# Binding a Polar Strand on Cardiac Myosin-Binding Protein C

The target is cardiac myosin-binding protein C, a thick-filament protein of heart muscle, shown here as what may be a single domain. The binder is a 90-residue miniprotein. Both the structures and the binding outcomes below are computed; none has been measured in a laboratory.

Target sequence: MHHHHHHSSMDDPIGLFVMRPQDGEVTVGGSITFSARVAGASLLKPPVVKWFKGKWVDLSSKVGQHLQLHDSYDRASKVYLFELHITDAQPAFTGGYRCEVSTKDKFDCSNFNLTVHEAM

Starting binder sequence: MRRRVRLRAGESRRVRFRKRDGRIVEVYLHLVKDDDDLILYIFLDMPDRVHRYIVRVRDDGRTYRRYLQGIRVFIRPLRDDEADVELEPA

Predicted starting complex, target first:
Amino acid sequence: MHHHHHHSSMDDPIGLFVMRPQDGEVTVGGSITFSARVAGASLLKPPVVKWFKGKWVDLSSKVGQHLQLHDSYDRASKVYLFELHITDAQPAFTGGYRCEVSTKDKFDCSNFNLTVHEAM
Amino acid sequence: MRRRVRLRAGESRRVRFRKRDGRIVEVYLHLVKDDDDLILYIFLDMPDRVHRYIVRVRDDGRTYRRYLQGIRVFIRPLRDDEADVELEPA
Repeated sequence: MHHHHHHSSMDDPIGLFVMRPQDGEVTVGGSITFSARVAGASLLKPPVVKWFKGKWVDLSSKVGQHLQLHDSYDRASKVYLFELHITDAQPAFTGGYRCEVSTKDKFDCSNFNLTVHEAM
Repeated sequence: MRRRVRLRAGESRRVRFRKRDGRIVEVYLHLVKDDDDLILYIFLDMPDRVHRYIVRVRDDGRTYRRYLQGIRVFIRPLRDDEADVELEPA
């Protein structure tokens, strides 16, 4: 029978993330990395990741001196790792961020916050 | 050992590269023009892990450097739609 259950009750996450990015804090000038992991064992193609600041700013357009993106896939565990690296952090980087992940059939997102503190 | 590749915007190149430890990495490079910038996508296909890096560069006379998985990558924009990419064992 089926209903499937894959299970998926309300208790099971139906989403794509095995690990969601967590809120972070860094001092001005410092560096921090946000990470997300997605299980790839059942996927035929790599999932697509996008990182945003606020609602609309796609961070791929901001790759440069202060921001880098790095993805990887571990063949043994079959897990995708998506990283957002921020360096030489500035106070203006404080705010809300979002990681979006999509596959052929599914979409998921995770919000997180960065706080950049002034030096003491 | 050292490899040099010239790419125009829109081009992709595949390079087999031998690292210092003797391991072979399949390196895929794709160059894209984005307004005044060039974006180089670098894929490193290794037996244990595949990596993707994105490097944004501008034709400003500089050579951009990255150290990726035991490979030194030098990127020299030549024109607004062309760049030299050099790979060297780290």

The site poses a chemical problem. Its core is a target strand, Gln68 to Asp74, rich in polar and charged side chains, with Arg75 just beyond. Greasy footholds are few: chiefly the target's Leu69 and, in a nearby loop, Val63. A binder must therefore satisfy charges and hydrogen bonds while using what little hydrophobic surface exists.

The starting binder lays its fifth strand along this one. Its Val50 and Arg52 pair backbone to backbone with the target's Tyr73 and Asp71. Around them, binder Asp45 and Arg49 form salt bridges with target Arg75 and Asp74, His51 and Tyr53 meet His70, Ile54 rests on Leu69, and Arg56 reaches the loop around Val63. Each variant below is built on the running best at that point, and compared with it.

## 1. D80G

Q: Binder Asp80 sits in a loop and has no steady contact with the target. Is the D80G variant worth pursuing for binding?

A: Not for binding; the prediction is essentially unchanged. Neither Asp80 nor Gly80 touches the target steadily, so removing this charge probably costs the interface nothing. The running best remains the starting design.

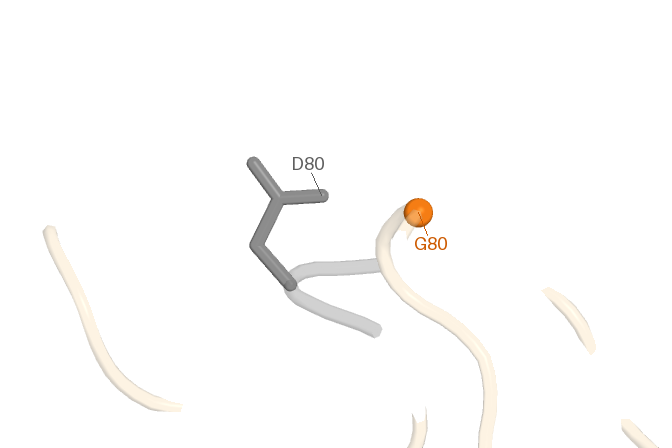
Close-up of D80G, with the old side chain in gray and the new one in orange; target residues would be blue, but none is close enough to be drawn. Here and below, any dashes link polar atoms that lie close in one sampled model; the text goes by what most predictions agree on, which may be fewer bonds.

## 2. S12V

Q: Ser12 lies on the binder's second strand, away from the target. What happens to predicted binding if we go with S12V?

A: It improves, and Val12 joins the running best. Neither side chain has a steady target contact, so the interface doesn't explain the gain. Valine suits strands well, so a steadier binder fold is one possible reason.

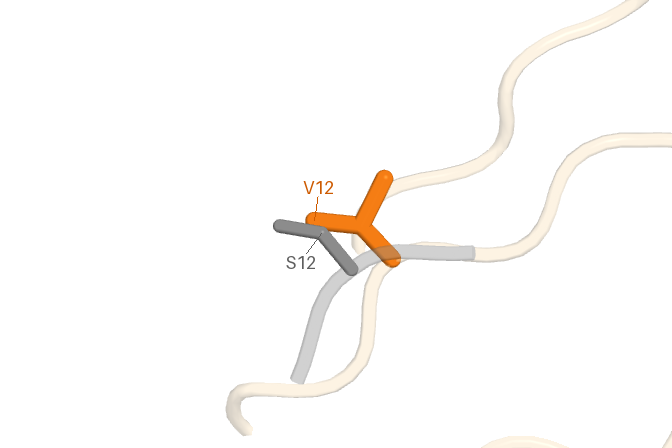
Close-up of S12V; no target residue is close enough to be drawn.

## 3. D48N and R52E

Q: Asp48, in a loop, pairs backbone to backbone with target Arg75. Arg52, on the fifth strand, does the same with target Asp71, and its side chain also lies against Asp71 in a salt bridge. What's the binding verdict on D48N with R52E?

A: Strongly unfavorable: much weaker binding is predicted, and both edits are dropped. The model gives no pose reliable enough to read new contacts from. R52E sets a negative charge where a positive one faced Asp71, so repulsion is a likely contributor, but the two edits can't be separated here.

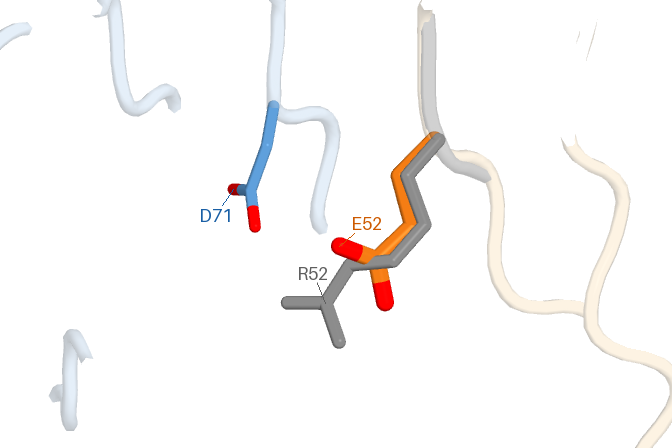
Close-up of R52E, laid onto the earlier design's pose, with target Asp71 drawn.

## 4. Y28V

Q: Tyr28 is on the binder's third strand, out of the target's reach. Is the Y28V variant worth pursuing for binding?

A: No, it is predicted to bind worse, so Tyr28 stays for now. There is no steady target contact before or after. The cause may lie inside the binder, where valine fills much less space than tyrosine, but the contacts can't confirm it.

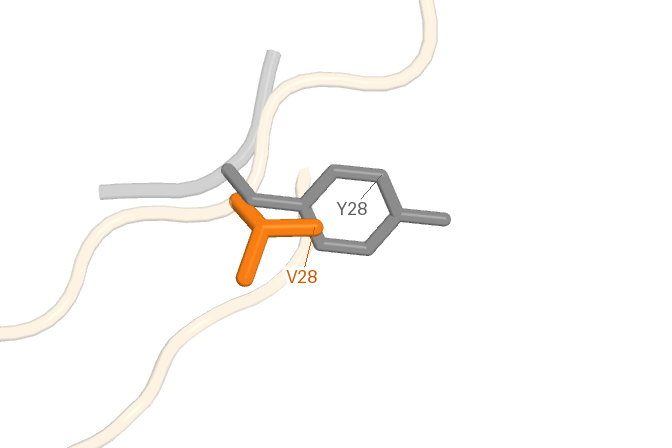
Close-up of Y28V; no target residue is close enough to be drawn.

## 5. Y28V and F43T

Q: Now Y28V is combined with F43T, an edit on the fourth strand at another position without steady target contact. What happens to predicted binding if we go with both?

A: It improves, and both edits enter the running best. Since Y28V alone was predicted to be worse, the gain depends on F43T being present, though whether F43T would help by itself is untested. Neither position touches the target steadily, so the interface offers no explanation.

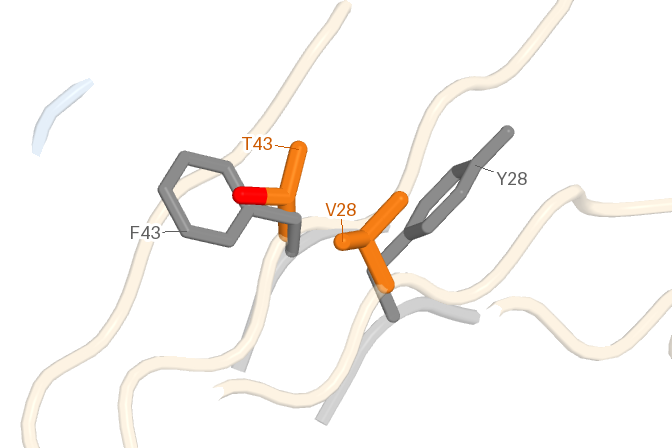
Close-up of Y28V with F43T; no target residue is close enough to be drawn.

## 6. I54S

Q: Ile54, on the fifth strand, nestles against target Val63 and Leu69. What's the binding verdict on I54S?

A: Unfavorable: weaker binding is predicted, and Ile54 is kept. Ser54 makes only faint contact with Val63, Gln68 and Leu69. Serine is smaller and more polar than isoleucine, which probably wastes one of the site's few greasy patches.

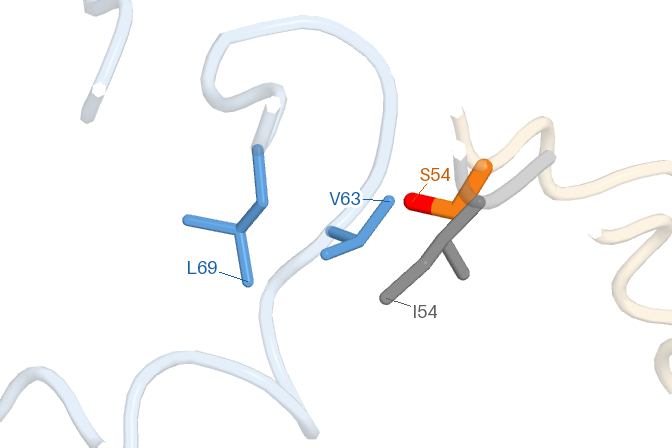
Close-up of I54S, with target Val63 and Leu69 drawn.

## 7. I75V

Q: Ile75 sits on the seventh strand and has no steady target contact. Is the I75V variant worth pursuing for binding?

A: Yes, it is predicted to bind better, and Val75 is carried forward. Val75 itself still doesn't touch the target, but elsewhere binder Arg66 gains a hydrogen bond to target Gln68. That new bond may account for part of the gain; how a slightly smaller side chain at 75 would bring it about isn't clear.

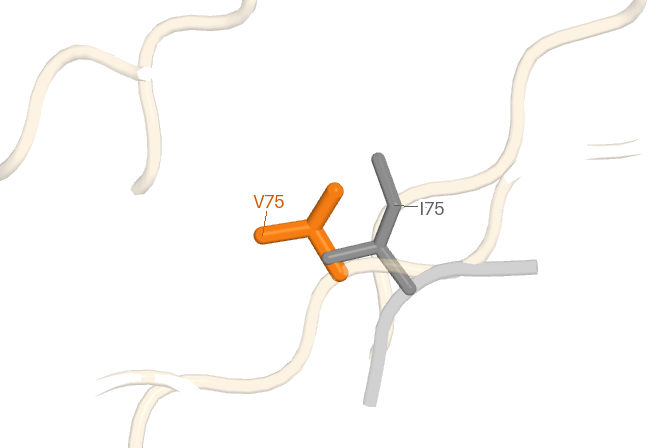
Close-up of I75V; no target residue is close enough to be drawn.

## 8. L31Y

Q: Leu31 is on the third strand, clear of the target. What happens to predicted binding if we go with L31Y?

A: Binding gets weaker, so Leu31 stays. Tyr31 makes no steady target contact either, but the hydrogen bond between binder Arg66 and target Gln68 disappears. The bulkier, more polar tyrosine may disturb the binder enough to loosen that contact.

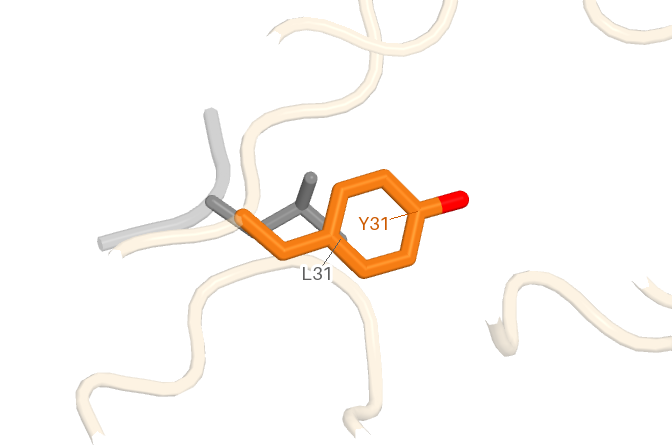
Close-up of L31Y; no target residue is close enough to be drawn.

## 9. D81A

Q: Asp81 is a loop residue with no steady target contact. What's the binding verdict on D81A?

A: Indifferent: no real change is predicted, and the running best keeps Asp81. Alanine removes the charge, but with no steady partner on the target before or after, there is probably little for the interface to lose.

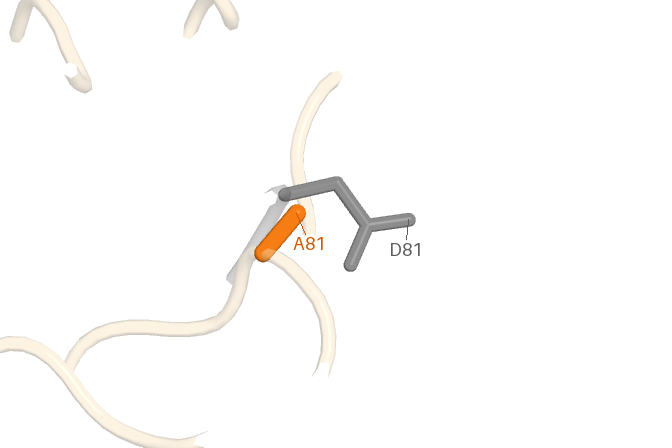
Close-up of D81A; no target residue is close enough to be drawn.

## 10. K33R

Q: Lys33, on the third strand, also lacks a steady target contact. Is the K33R variant worth pursuing for binding?

A: Not for binding; the predicted ranking is about the same, and Lys33 remains. The edit swaps one positive side chain for another, and neither meets the target steadily, so a flat result is unsurprising.

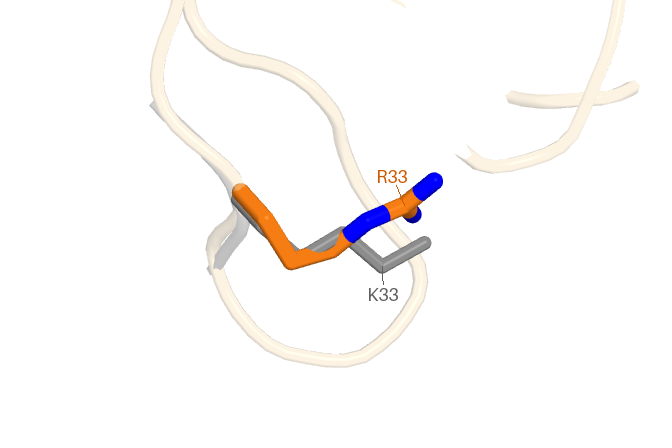
Close-up of K33R; no target residue is close enough to be drawn.

## 11. R52N and R56Y

Q: Both edits fall on the fifth strand. Arg52 has its backbone pairing and salt bridge with target Asp71; Arg56 hydrogen-bonds to the backbone of target Ser60 and lies against Ser61 and Val63. What happens to predicted binding if we go with R52N and R56Y?

A: It gets much weaker, and neither edit is kept. Asn52 holds the backbone pairing but loses the salt bridge, as expected of an uncharged side chain. Tyr56 keeps the bond to Ser60 and the contact with Val63, but not the one with Ser61. The contacts can't divide the blame between the edits.

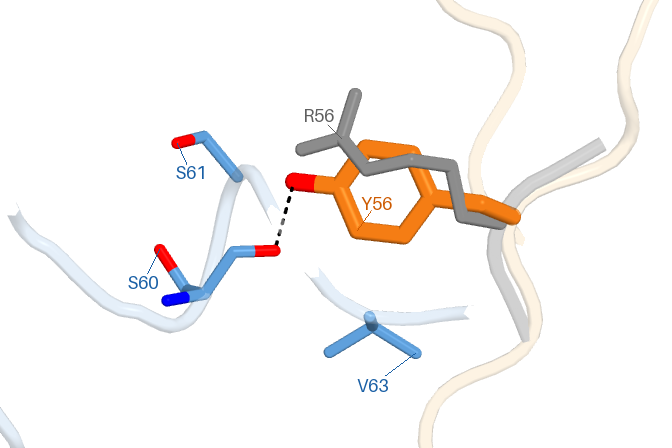
Close-up of R56Y, with target Ser60, Ser61 and Val63 drawn.

## 12. R66F

Q: Arg66, on the sixth strand, hydrogen-bonds to target Gln68. What's the binding verdict on R66F?

A: Unfavorable: weaker binding is predicted, and Arg66 stays. Phe66 has no steady target contact. Its side chain can't offer the hydrogen bonding that arginine can, which probably explains the loss beside a polar glutamine.

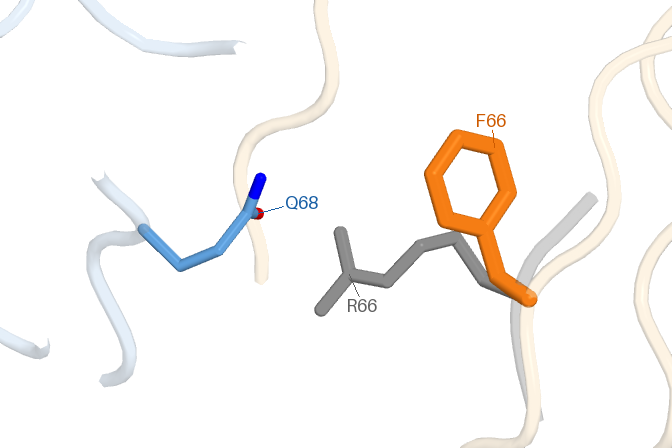
Close-up of R66F, with target Gln68 drawn.

## 13. V25A

Q: Val25 is on the third strand, without steady target contact. Is the V25A variant worth pursuing for binding?

A: Not for binding; the prediction barely moves, and Val25 is retained. Alanine is smaller, but neither residue touches the target steadily, so the trim appears to be tolerated.

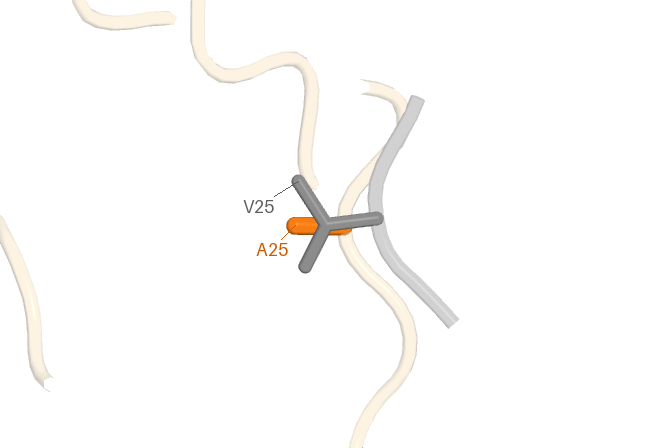
Close-up of V25A; no target residue is close enough to be drawn.

## 14. D48E and R52L

Q: Positions 48 and 52 are edited together again, this time as D48E and R52L. What happens to predicted binding if we go with them?

A: It becomes much weaker, and both edits are rejected. Glu48 keeps its backbone pairing with target Arg75, and Leu52 keeps its own with Asp71. Leu52 also rests against Asp71, but the salt bridge is gone. Putting a greasy side chain beside a charged one is a plausible reason, though D48E can't be cleared.

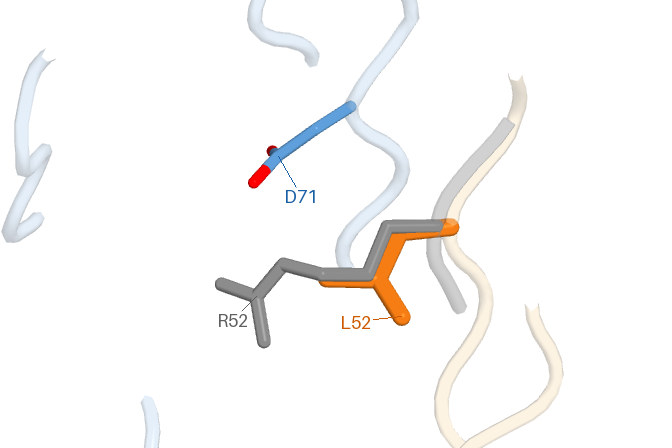
Close-up of R52L, with target Asp71 drawn.

## 15. H51Q

Q: His51, on the fifth strand, hydrogen-bonds to target His70 and lies against His70 and Ser72. What's the binding verdict on H51Q?

A: Strongly unfavorable: much weaker binding is predicted, and His51 is kept. No trustworthy pose emerges, so the new contacts are unknown. Glutamine is polar too, so polarity alone seems insufficient; the lost aromatic ring may matter.

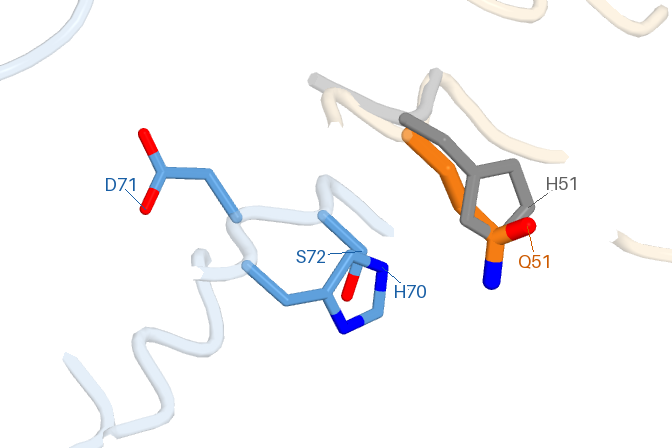
Close-up of H51Q, with target His70, Asp71 and Ser72 drawn.

## 16. R56S

Q: Arg56 is now edited alone, to serine. Is the R56S variant worth pursuing for binding?

A: No, it is predicted to bind worse, so Arg56 stays. The hydrogen bond to the backbone of target Ser60 and the contact with Ser61 vanish, leaving only a light touch on Val63. Serine is probably too short to replace arginine's reach.

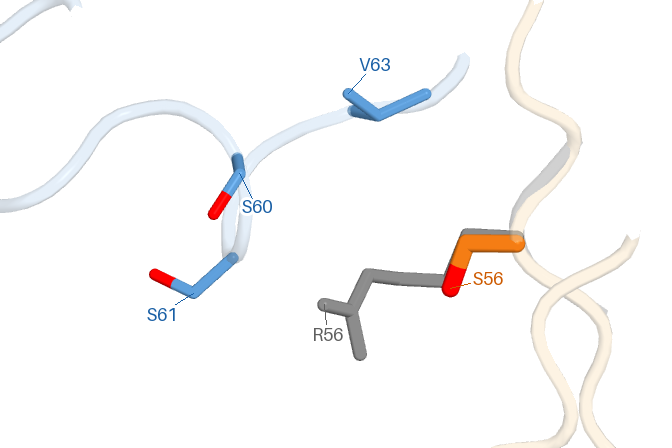
Close-up of R56S, with target Ser60, Ser61 and Val63 drawn.

## 17. Y53I

Q: Tyr53, on the fifth strand, both hydrogen-bonds to target His70 and lies against it. What happens to predicted binding if we go with Y53I?

A: Binding gets weaker, and Tyr53 is retained. Ile53 still rests on His70 but has no polar group with which to keep the hydrogen bond, a likely reason for the loss. Nearby, binder His51 no longer lies against His70, and Ile54 shifts from Leu69 to Val63.

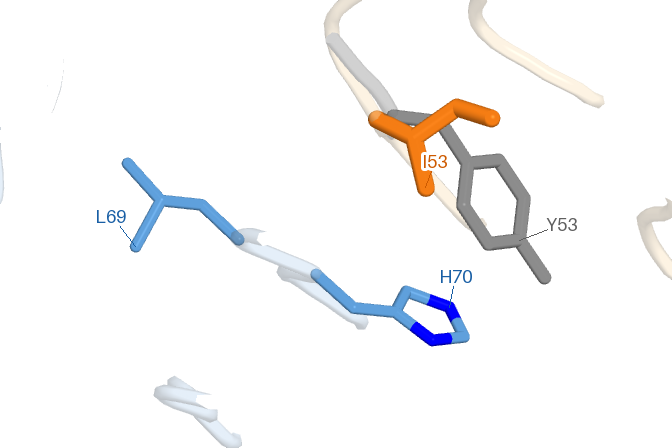
Close-up of Y53I, with target Leu69 and His70 drawn.

## 18. I39V

Q: Ile39 is on the fourth strand and has no steady target contact. What's the binding verdict on I39V?

A: Favorable: stronger binding is predicted, and Val39 joins the running best. Neither side chain reaches the target steadily, so the contacts leave this gain unexplained.

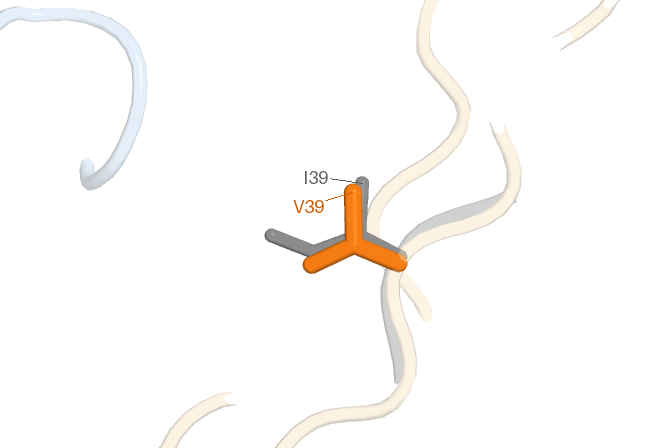
Close-up of I39V; no target residue is close enough to be drawn.

## The final design

The overall best is the starting design plus S12V, Y28V, F43T, I75V and I39V. It is predicted to bind far better than the start.

Final binder sequence: MRRRVRLRAGEVRRVRFRKRDGRIVEVVLHLVKDDDDLVLYITLDMPDRVHRYIVRVRDDGRTYRRYLQGIRVFVRPLRDDEADVELEPA

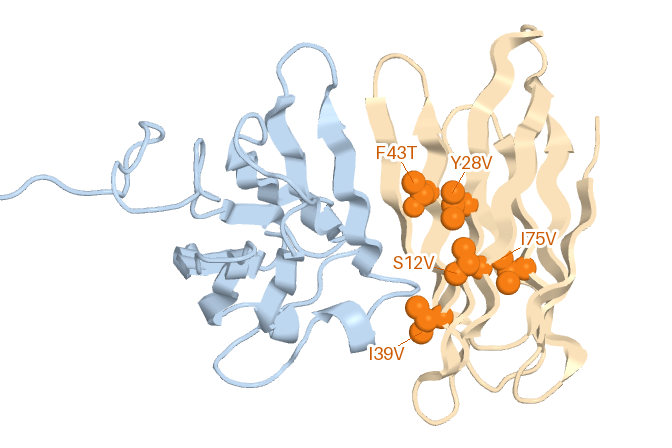
The whole final complex, with the target in pale blue, the binder in pale orange, and the side chains that differ from the start as orange spheres.

## What this target wants from a binder

The predictions favor keeping the fifth strand of this binder largely as it began. At 51 they favor histidine over glutamine, and at 53 a tyrosine that can both cover target His70 and hydrogen-bond to it. Position 54 calls for a greasy side chain against Leu69 or Val63, not a small polar one. Position 56 favors a long arginine reaching the target's Ser60 to Val63 stretch; serine falls short, while tyrosine was tried only alongside R52N. On the sixth strand, Arg66 suits Gln68 better than phenylalanine does.

Position 52 needs more caution. Glutamate, asparagine and leucine all accompany large predicted losses, but always with a second edit. Arginine is the safer choice facing Asp71, although the final pose shows only its backbone pairing there, not the salt bridge. Position 48 is likewise unresolved, since it was never edited alone. Asp45 and Arg49, whose charges complement Arg75 and Asp74, were never tested, but the final model keeps both salt bridges.

Every predicted gain comes from positions that don't touch the target. The predictions therefore favor preserving the contact strand and seeking improvements in the strands behind it, while avoiding lost or reversed charge near Asp71 and shortened side chains at 54 and 56. Supporting positions aren't free choices, though: L31Y, and Y28V on its own, are both predicted to weaken binding.